Mutating a minibinder against a TfoX domain-containing protein

The target is a TfoX domain-containing protein from Actinomycetes.

Target sequence: MAFDAELAERVRDVLGPRAGLAEKRMFSGLAFLLDGNMVCAVMSRGLMLRVGPDAYPTAIIQDGVSPFEMRGRAMNGWVLVDPAAVAGTDALIDWLDQGVRFAGGLPPGGTAKKKASRRTARGAAS

Starting binder sequence: QEELSVEEIKEMAKEILEEASEEELSEEDREELEKILSMDDEELARNKDIYMAAIMIYYPNNQ

A model of the two together, with the target as the first chain:
């Protein structure tokens, strides 16, 4: 199954252009990463969003938001946001801001696109 | 409880490979799952969030 291409375009418009932003196809979803860390993924069912454990209790009780359950366990810090809940641009921006805030507070991930020249490892980005 | 371990991620990748029909997985998807299974545990752990997310995208959709 293919991800929701119209939602993906909307997500791309809200998040980009942004330094460190990358897209990665993951099975039937399109993931958006910031410096190698997951922000969200667009699926056919809606928006998978990483809000993190601190924001999760508030996020999960919102209308149109459900947990990701695997083997009967809810994945703390990850939510699925229904398309209806992000149909409005302001709502989409607000949800994506949560994902950006969480991912932006993480150290660069292992899949981050390395900027070897900028990264003289001591330099500009720390 | 709130996260999958490296062992659980590999178990789930193996389950997907064993249970999915050829029509449910592209060759690229199979190769990615096989990569997860063969990956060094320490490398997988360093990138656990990415591989956990990939499994979550597939597993709930399982179609």
């Amino acid at each position: 199954m293919a991800f929701d291409a119209e939602l993906a375009e909307r997500v791309r418009d809200v998040l980009g252009p942004r330094a460190g932003l990358a897209e990665k196809r993951m099975f039937s979803g399109l993931a958006f990463l910031l410096d190698g860390n997951m922000v969200c993924a667009v699926m056919s069912r809606g928006l998978m969003l990483r809000v993190g454990p601190d924001a999760y209790p508030t996020a999960i009780i919102q209308d149109g938001v459900s947990p990701f359950e695997m083997r009967g366990r809810a994945m703390n810090g990850w939510v699925l946001v229904d398309p209806a809940a992000v149909a409005g641009t302001d709502a989409l921006i607000d949800w994506l801001d949560q994902g950006v805030r969480f991912a932006g507070g993480l150290p660069p991930g292992g899949t981050a696109k390395k900027k070897a020249s900028r990264r003289t490892a001591r330099g500009a980005a720390s | 409880q709130e996260e999958l371990s490296v062992e659980e991620i590999k178990e789930m990748a193996k389950e997907i490979l064993e249970e999915a029909s050829e029509e449910e997985l592209s060759e690229e998807d199979r190769e990615e799952l096989e990569k997860i299974l063969s990956m060094d545990d320490e490398e997988l752990a360093r990138n656990k969030d990415i591989y956990m997310a990939a499994i979550m995208i597939y597993y709930p959709n399982n179609q």

All structures and changes in binding here are predicted, not measured.

Round 1. What is the net effect on binding of E3D/D49L/I55N, made in the starting binder, our first template?

Prediction: A large net loss. The complex cannot be modelled reliably. In the template's third helix, Asp49 forms a salt bridge with target Arg50, and Ile55 rests against target Met70. Leucine cannot pair with a charge and asparagine suits methionine poorly, so either could be responsible.

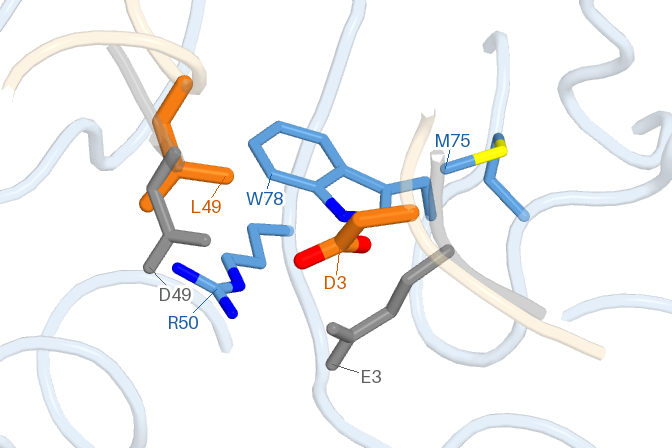
D49L and E3D near target Arg50, Met75 and Trp78, with old side chains gray, new ones orange and target residues blue. Throughout, dashed lines are the polar contacts of just the one model drawn; the text counts only contacts that most of the models share.

Round 2. How does binding shift, if at all, with Q1N/E3V/N47Y?

Prediction: It hardly shifts, so the template stays. In the binder's opening loop, Val3 adds a backbone hydrogen bond to target Arg73 and touches target Met75. Tyr47 firms up a faint contact with target Gly110. These peripheral additions bring no evident benefit.

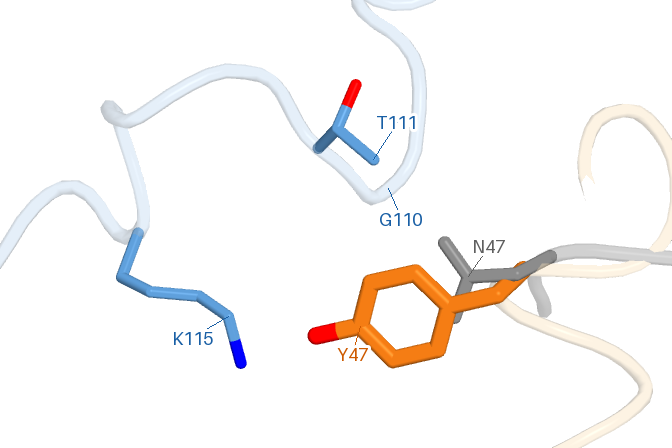
N47Y with target Gly110, Thr111 and Lys115.

Round 3. Will E3D/L4H/A53I let the binder engage the target more strongly?

Prediction: No, far less strongly, and no dependable binding mode emerges. Binder Ala53, in the third helix, normally fits against target Met38 and Trp78, where branched isoleucine may be too bulky. Histidine also replaces Leu4, a hydrophobic partner of target Met75.

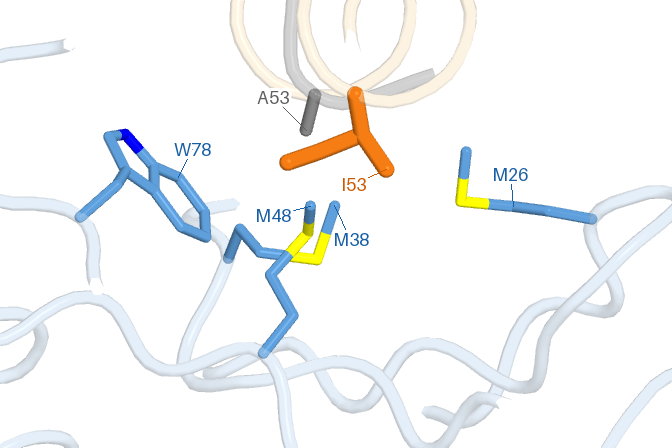
A53I among target Met26, Met38, Met48 and Trp78.

Round 4. Is M12Y/K14R/E18A expected to keep, gain or lose binding?

Prediction: Likely to keep it, leaving the template unchanged. In the first helix, Tyr12 preserves methionine's contact with target Met70 and extends to target Arg71, while binder Ile57 loses target Ala41. Positions 14 and 18 make no lasting target contact before or after.

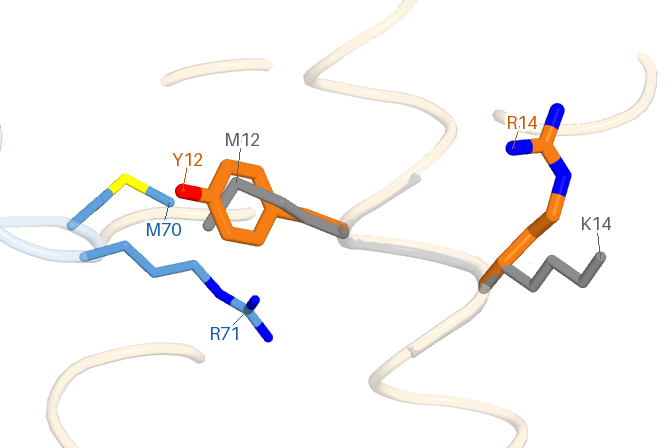
M12Y and K14R, shown with target Met70 and Arg71.

Round 5. Is E3I/I50V/P60A expected to enhance or reduce affinity?

Prediction: Neither, and the template stands. The binder repositions, with Ile3 meeting target Arg73, Met75 and Asn76, and Ala60 settling against target Phe68. The shorter Val50 only grazes target Met26 and Leu33, which isoleucine contacted firmly. Gains and losses may cancel.

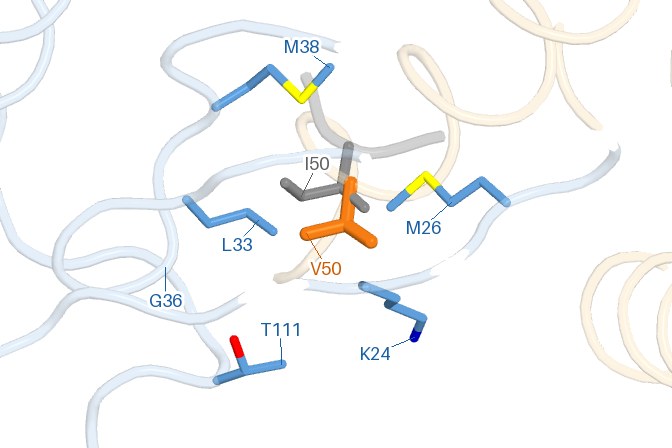
I50V with target Lys24, Met26, Leu33, Gly36, Met38 and Thr111.

Round 6. Does M12F/D49N/A54P gain or lose affinity relative to the template?

Prediction: It loses affinity. Phe12 reaches target Met70 and Arg71, much as tyrosine did. Asn49 trades the salt bridge with target Arg50 for a neutral hydrogen bond. Pro54 keeps alanine's partners, target Met26 and Phe27, but proline can distort a helix, which may explain why neighboring Met52 and Ala53 lose target Trp78.

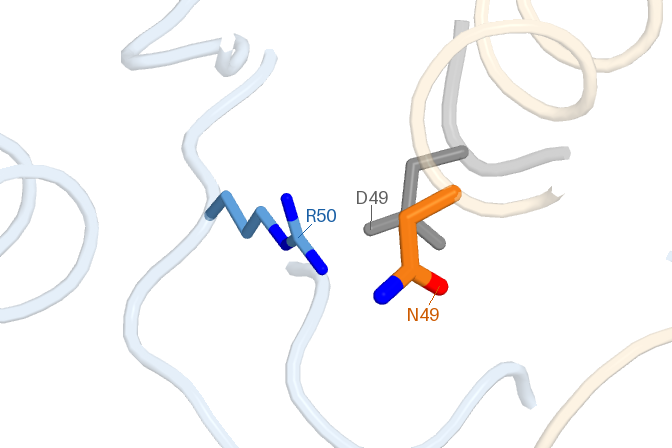
D49N beside target Arg50.

Round 7. What does E2F/L33A/A54P do to binding overall?

Prediction: A net loss. Ala33, in the second helix, gives up leucine's contact with target Phe27, although other binder residues move in on that ring. Phe2 only brushes target Asn76, which glutamate contacted. The binder shifts, and with Pro54 present, Met52 and Ala53 again lose target Trp78.

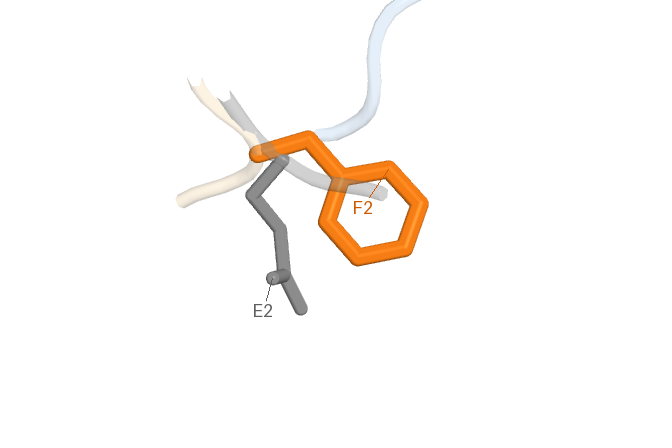
E2F, with the old binder overlaid on the new pose and no target residue near enough to draw.

Round 8. Which way, if any, does binding move with E2H/A53M/N61K?

Prediction: Downward. Met53 reaches target Met26, Ala41 and Met48, while binder Ile57 loses the latter two, suggesting that the longer side chain crowds its neighbor. Lys61 exchanges a hydrogen bond to target Arg45 for a salt bridge with target Glu69, and His2 loosens the contact with target Asn76.

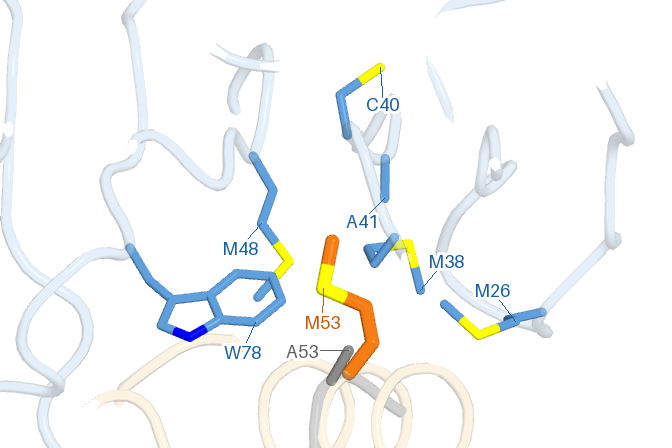
A53M among target Met26, Met38, Cys40, Ala41, Met48 and Trp78.

Round 9. Will the binder hold the target more tightly with E2K/E11L/I57N?

Prediction: No, less tightly. Ile57 lay against target Met26, Ala41 and Met48, whereas polar Asn57 hydrogen-bonds to target Ser28 and touches Met43, probably a poor exchange for hydrophobic burial. Leu11 also forfeits the salt bridge to target Arg71, and Lys2 leaves the interface.

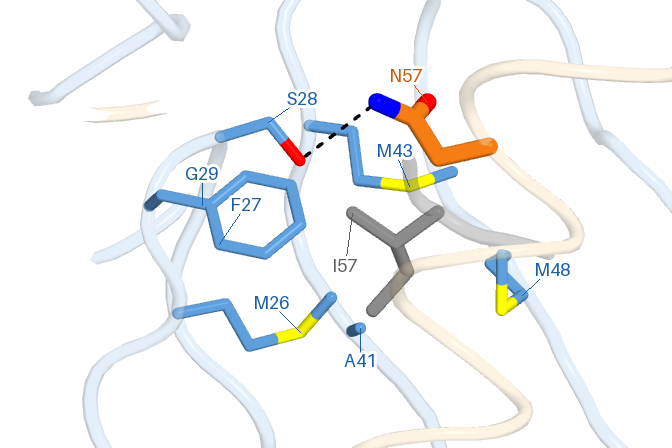
I57N with target Met26, Phe27, Ser28, Gly29, Ala41, Met43 and Met48.

Round 10. Should we expect E2I/E8I/Q63E to keep, gain or lose binding?

Prediction: Likely to lose it. Ile8 cannot form glutamate's salt bridge with target Arg73, and the bridge from binder Glu11 to target Arg71 goes too. Ile2 leaves target Asn76, while position 63 stays out of contact. Weaker charge pairing along the first helix is a plausible cause.

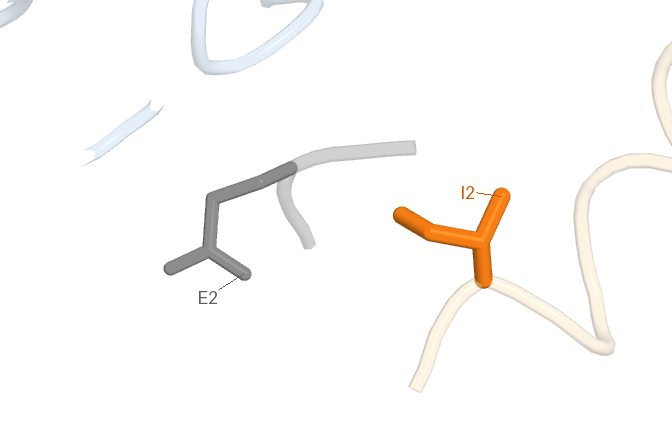
E2I, with the old binder overlaid on the new pose and no target residue within drawing range.

Round 11. Is E11W/A53W/N61S affinity-enhancing or affinity-reducing?

Prediction: Expected to be reducing. Trp53 spreads across a target surface including Met26, Phe27, Met38 and Ala41, but the binder moves and its Ile57 loses Met26 and Ala41. As with methionine, bulk at 53 seems to displace existing packing. Trp11 leans on target Arg71 without the former salt bridge, and Ser61 bonds to target Glu69's backbone instead of Arg45.

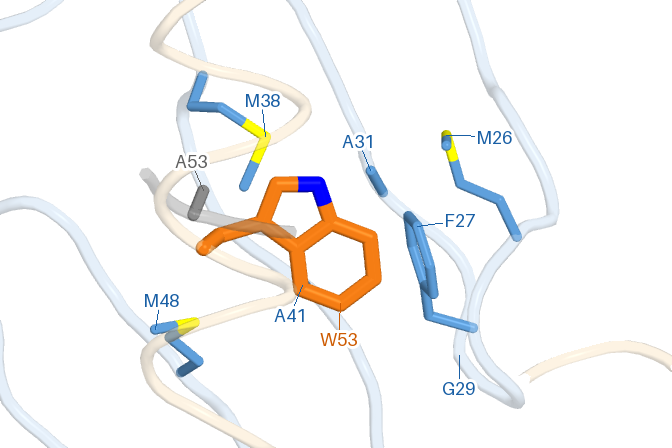
A53W against target Met26, Phe27, Gly29, Ala31, Met38, Ala41 and Met48.

Round 12. Compared with the template, does A53D/I55T/Q63K gain or lose affinity?

Prediction: It loses a great deal, and the binder cannot be placed with confidence. Asp53 would put a charge against hydrophobic target Met38 and Trp78, which is probably costly. Thr55 also offers target Met70 less nonpolar surface than isoleucine does.

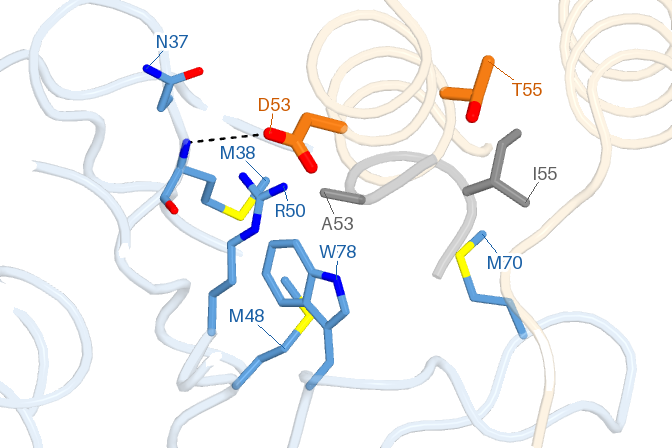
A53D and I55T with target Asn37, Met38, Met48, Arg50, Met70 and Trp78.

Round 13. What is the net effect of D49Y/A54V/M56Y on binding?

Prediction: A net loss. Binder Met56 nestled among target Met48, Phe68, Met70, Met75 and Trp78. Tyr56 keeps Phe68 and Met70 but swings toward Met43 and Arg45 as the binder shifts, suggesting that a rigid ring fits less well. Val54 loses target Phe27, and Tyr49 hydrogen-bonds to target Arg50 without pairing its charge.

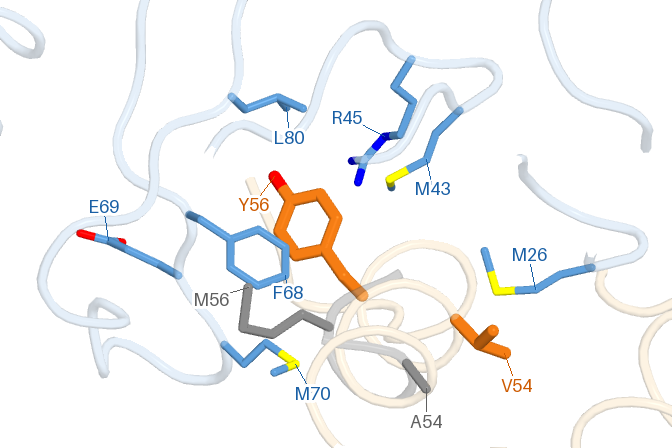
M56Y and A54V with target Met26, Met43, Arg45, Phe68, Glu69, Met70 and Leu80.

Round 14. Does binding shift with M12Y/A54Y/N61V, and if so, how?

Prediction: It shifts upward, and this variant becomes the template. Tyr54 offers target Met26 and Phe27 a broad aromatic surface in place of a methyl group, and binder Ile16 and Leu25 also close on Phe27. Tyr12 spans target Met70 and Arg71. Val61 gives up the hydrogen bond to target Arg45, and Glu11 loses its salt bridge. Tighter enclosure of Phe27 may outweigh these losses, though no mutation is tested alone.

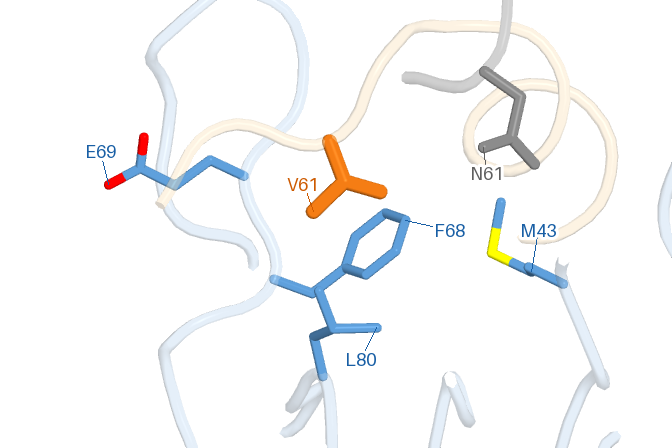
N61V near target Met43, Phe68, Glu69 and Leu80, with the old binder overlaid on the new pose.

Round 15. Will L4V/D29I/P60N strengthen the template's engagement with the target?

Prediction: No, it weakens it greatly, and the mutations are dropped. Ile29 still touches target Phe27 but lacks aspartate's hydrogen bond to its backbone, and binder Ile16, Leu25 and Leu33 all lose that ring. The bond may help hold this cluster together. Val4 also loses target Met70, and Asn60's new contacts with target Phe68 and Glu69 do not compensate.

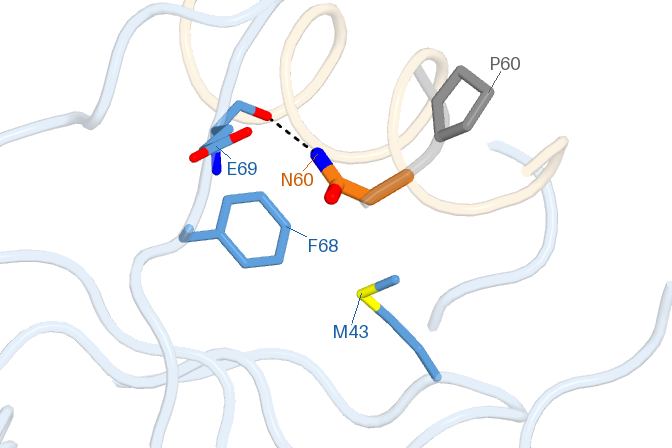
P60N beside target Met43, Phe68 and Glu69.

Round 16. Is the template likely to keep, gain or lose binding with E2M/E31A/P60A?

Prediction: Likely to gain, and the mutations are kept. Glu2 had no steady partner in this template, but Met2 lies against target Pro53 and makes a backbone hydrogen bond to target Trp78. Ala60 meets target Met48 and Phe68, where proline only skimmed Glu69. Position 31 remains out of contact. The binder shifts, adding contacts between its Asp49 and target Asn37 and Met38. P60A also appeared in the neutral round 5, so its own contribution is uncertain.

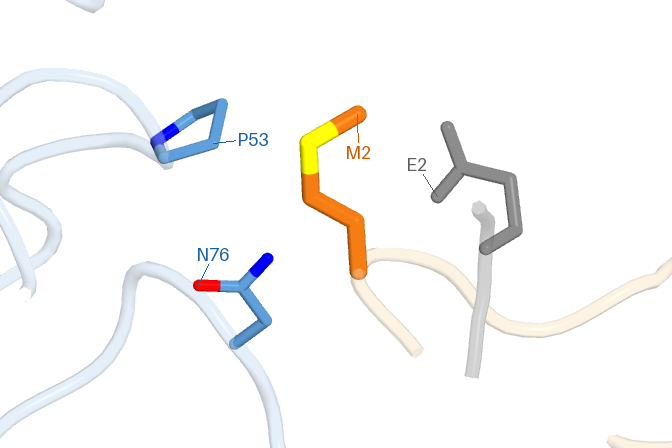
E2M with target Pro53 and Asn76.

The best design carries E2M/M12Y/E31A/A54Y/P60A/N61V. It is predicted to bind far better than the starting binder, with a confidently modelled interface.

Final binder sequence: QMELSVEEIKEYAKEILEEASEEELSEEDRAELEKILSMDDEELARNKDIYMAYIMIYYAVNQ

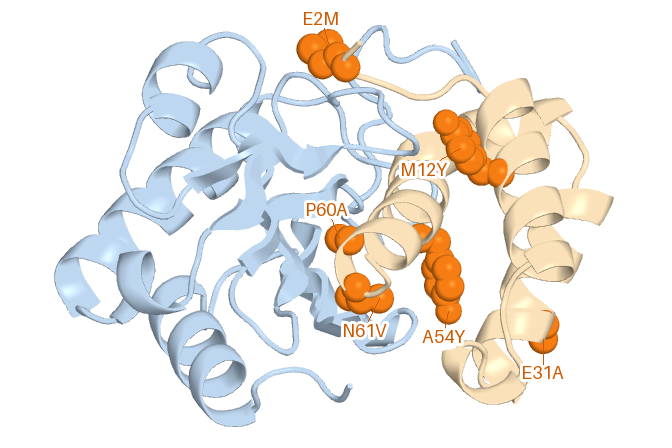
The whole final complex, with the target pale blue, the binder pale orange and side chains that differ from the start as orange spheres.

What does this target want from a binder? The predictions favor a largely hydrophobic third helix laid against its methionine-rich surface. That means a small alanine at binder position 53, flexible methionine at 56 and isoleucine at 57, together covering target Met26, Met38, Ala41, Met48, Phe68 and Trp78, with alanine at 60 alongside. They also favor surrounding target Phe27 with binder Leu25, Leu33, Tyr54 and Tyr58, while Asp29 bonds to its backbone.

Around this core, the favored design pairs binder Glu8, Glu15 and Asp49 with target Arg73, Arg71 and Arg50, respectively. Binder Tyr12 covers target Met70, and Met2 and Leu4 give the opening loop nonpolar contacts with target Pro53 and Met75.

The predictions argue against bulk or charge at binder position 53, proline at 54, tyrosine at 56, polar residues at 55 or 57, and removal of the acids at 8, 29 or 49. Because every round combines mutations, these preferences remain inferences.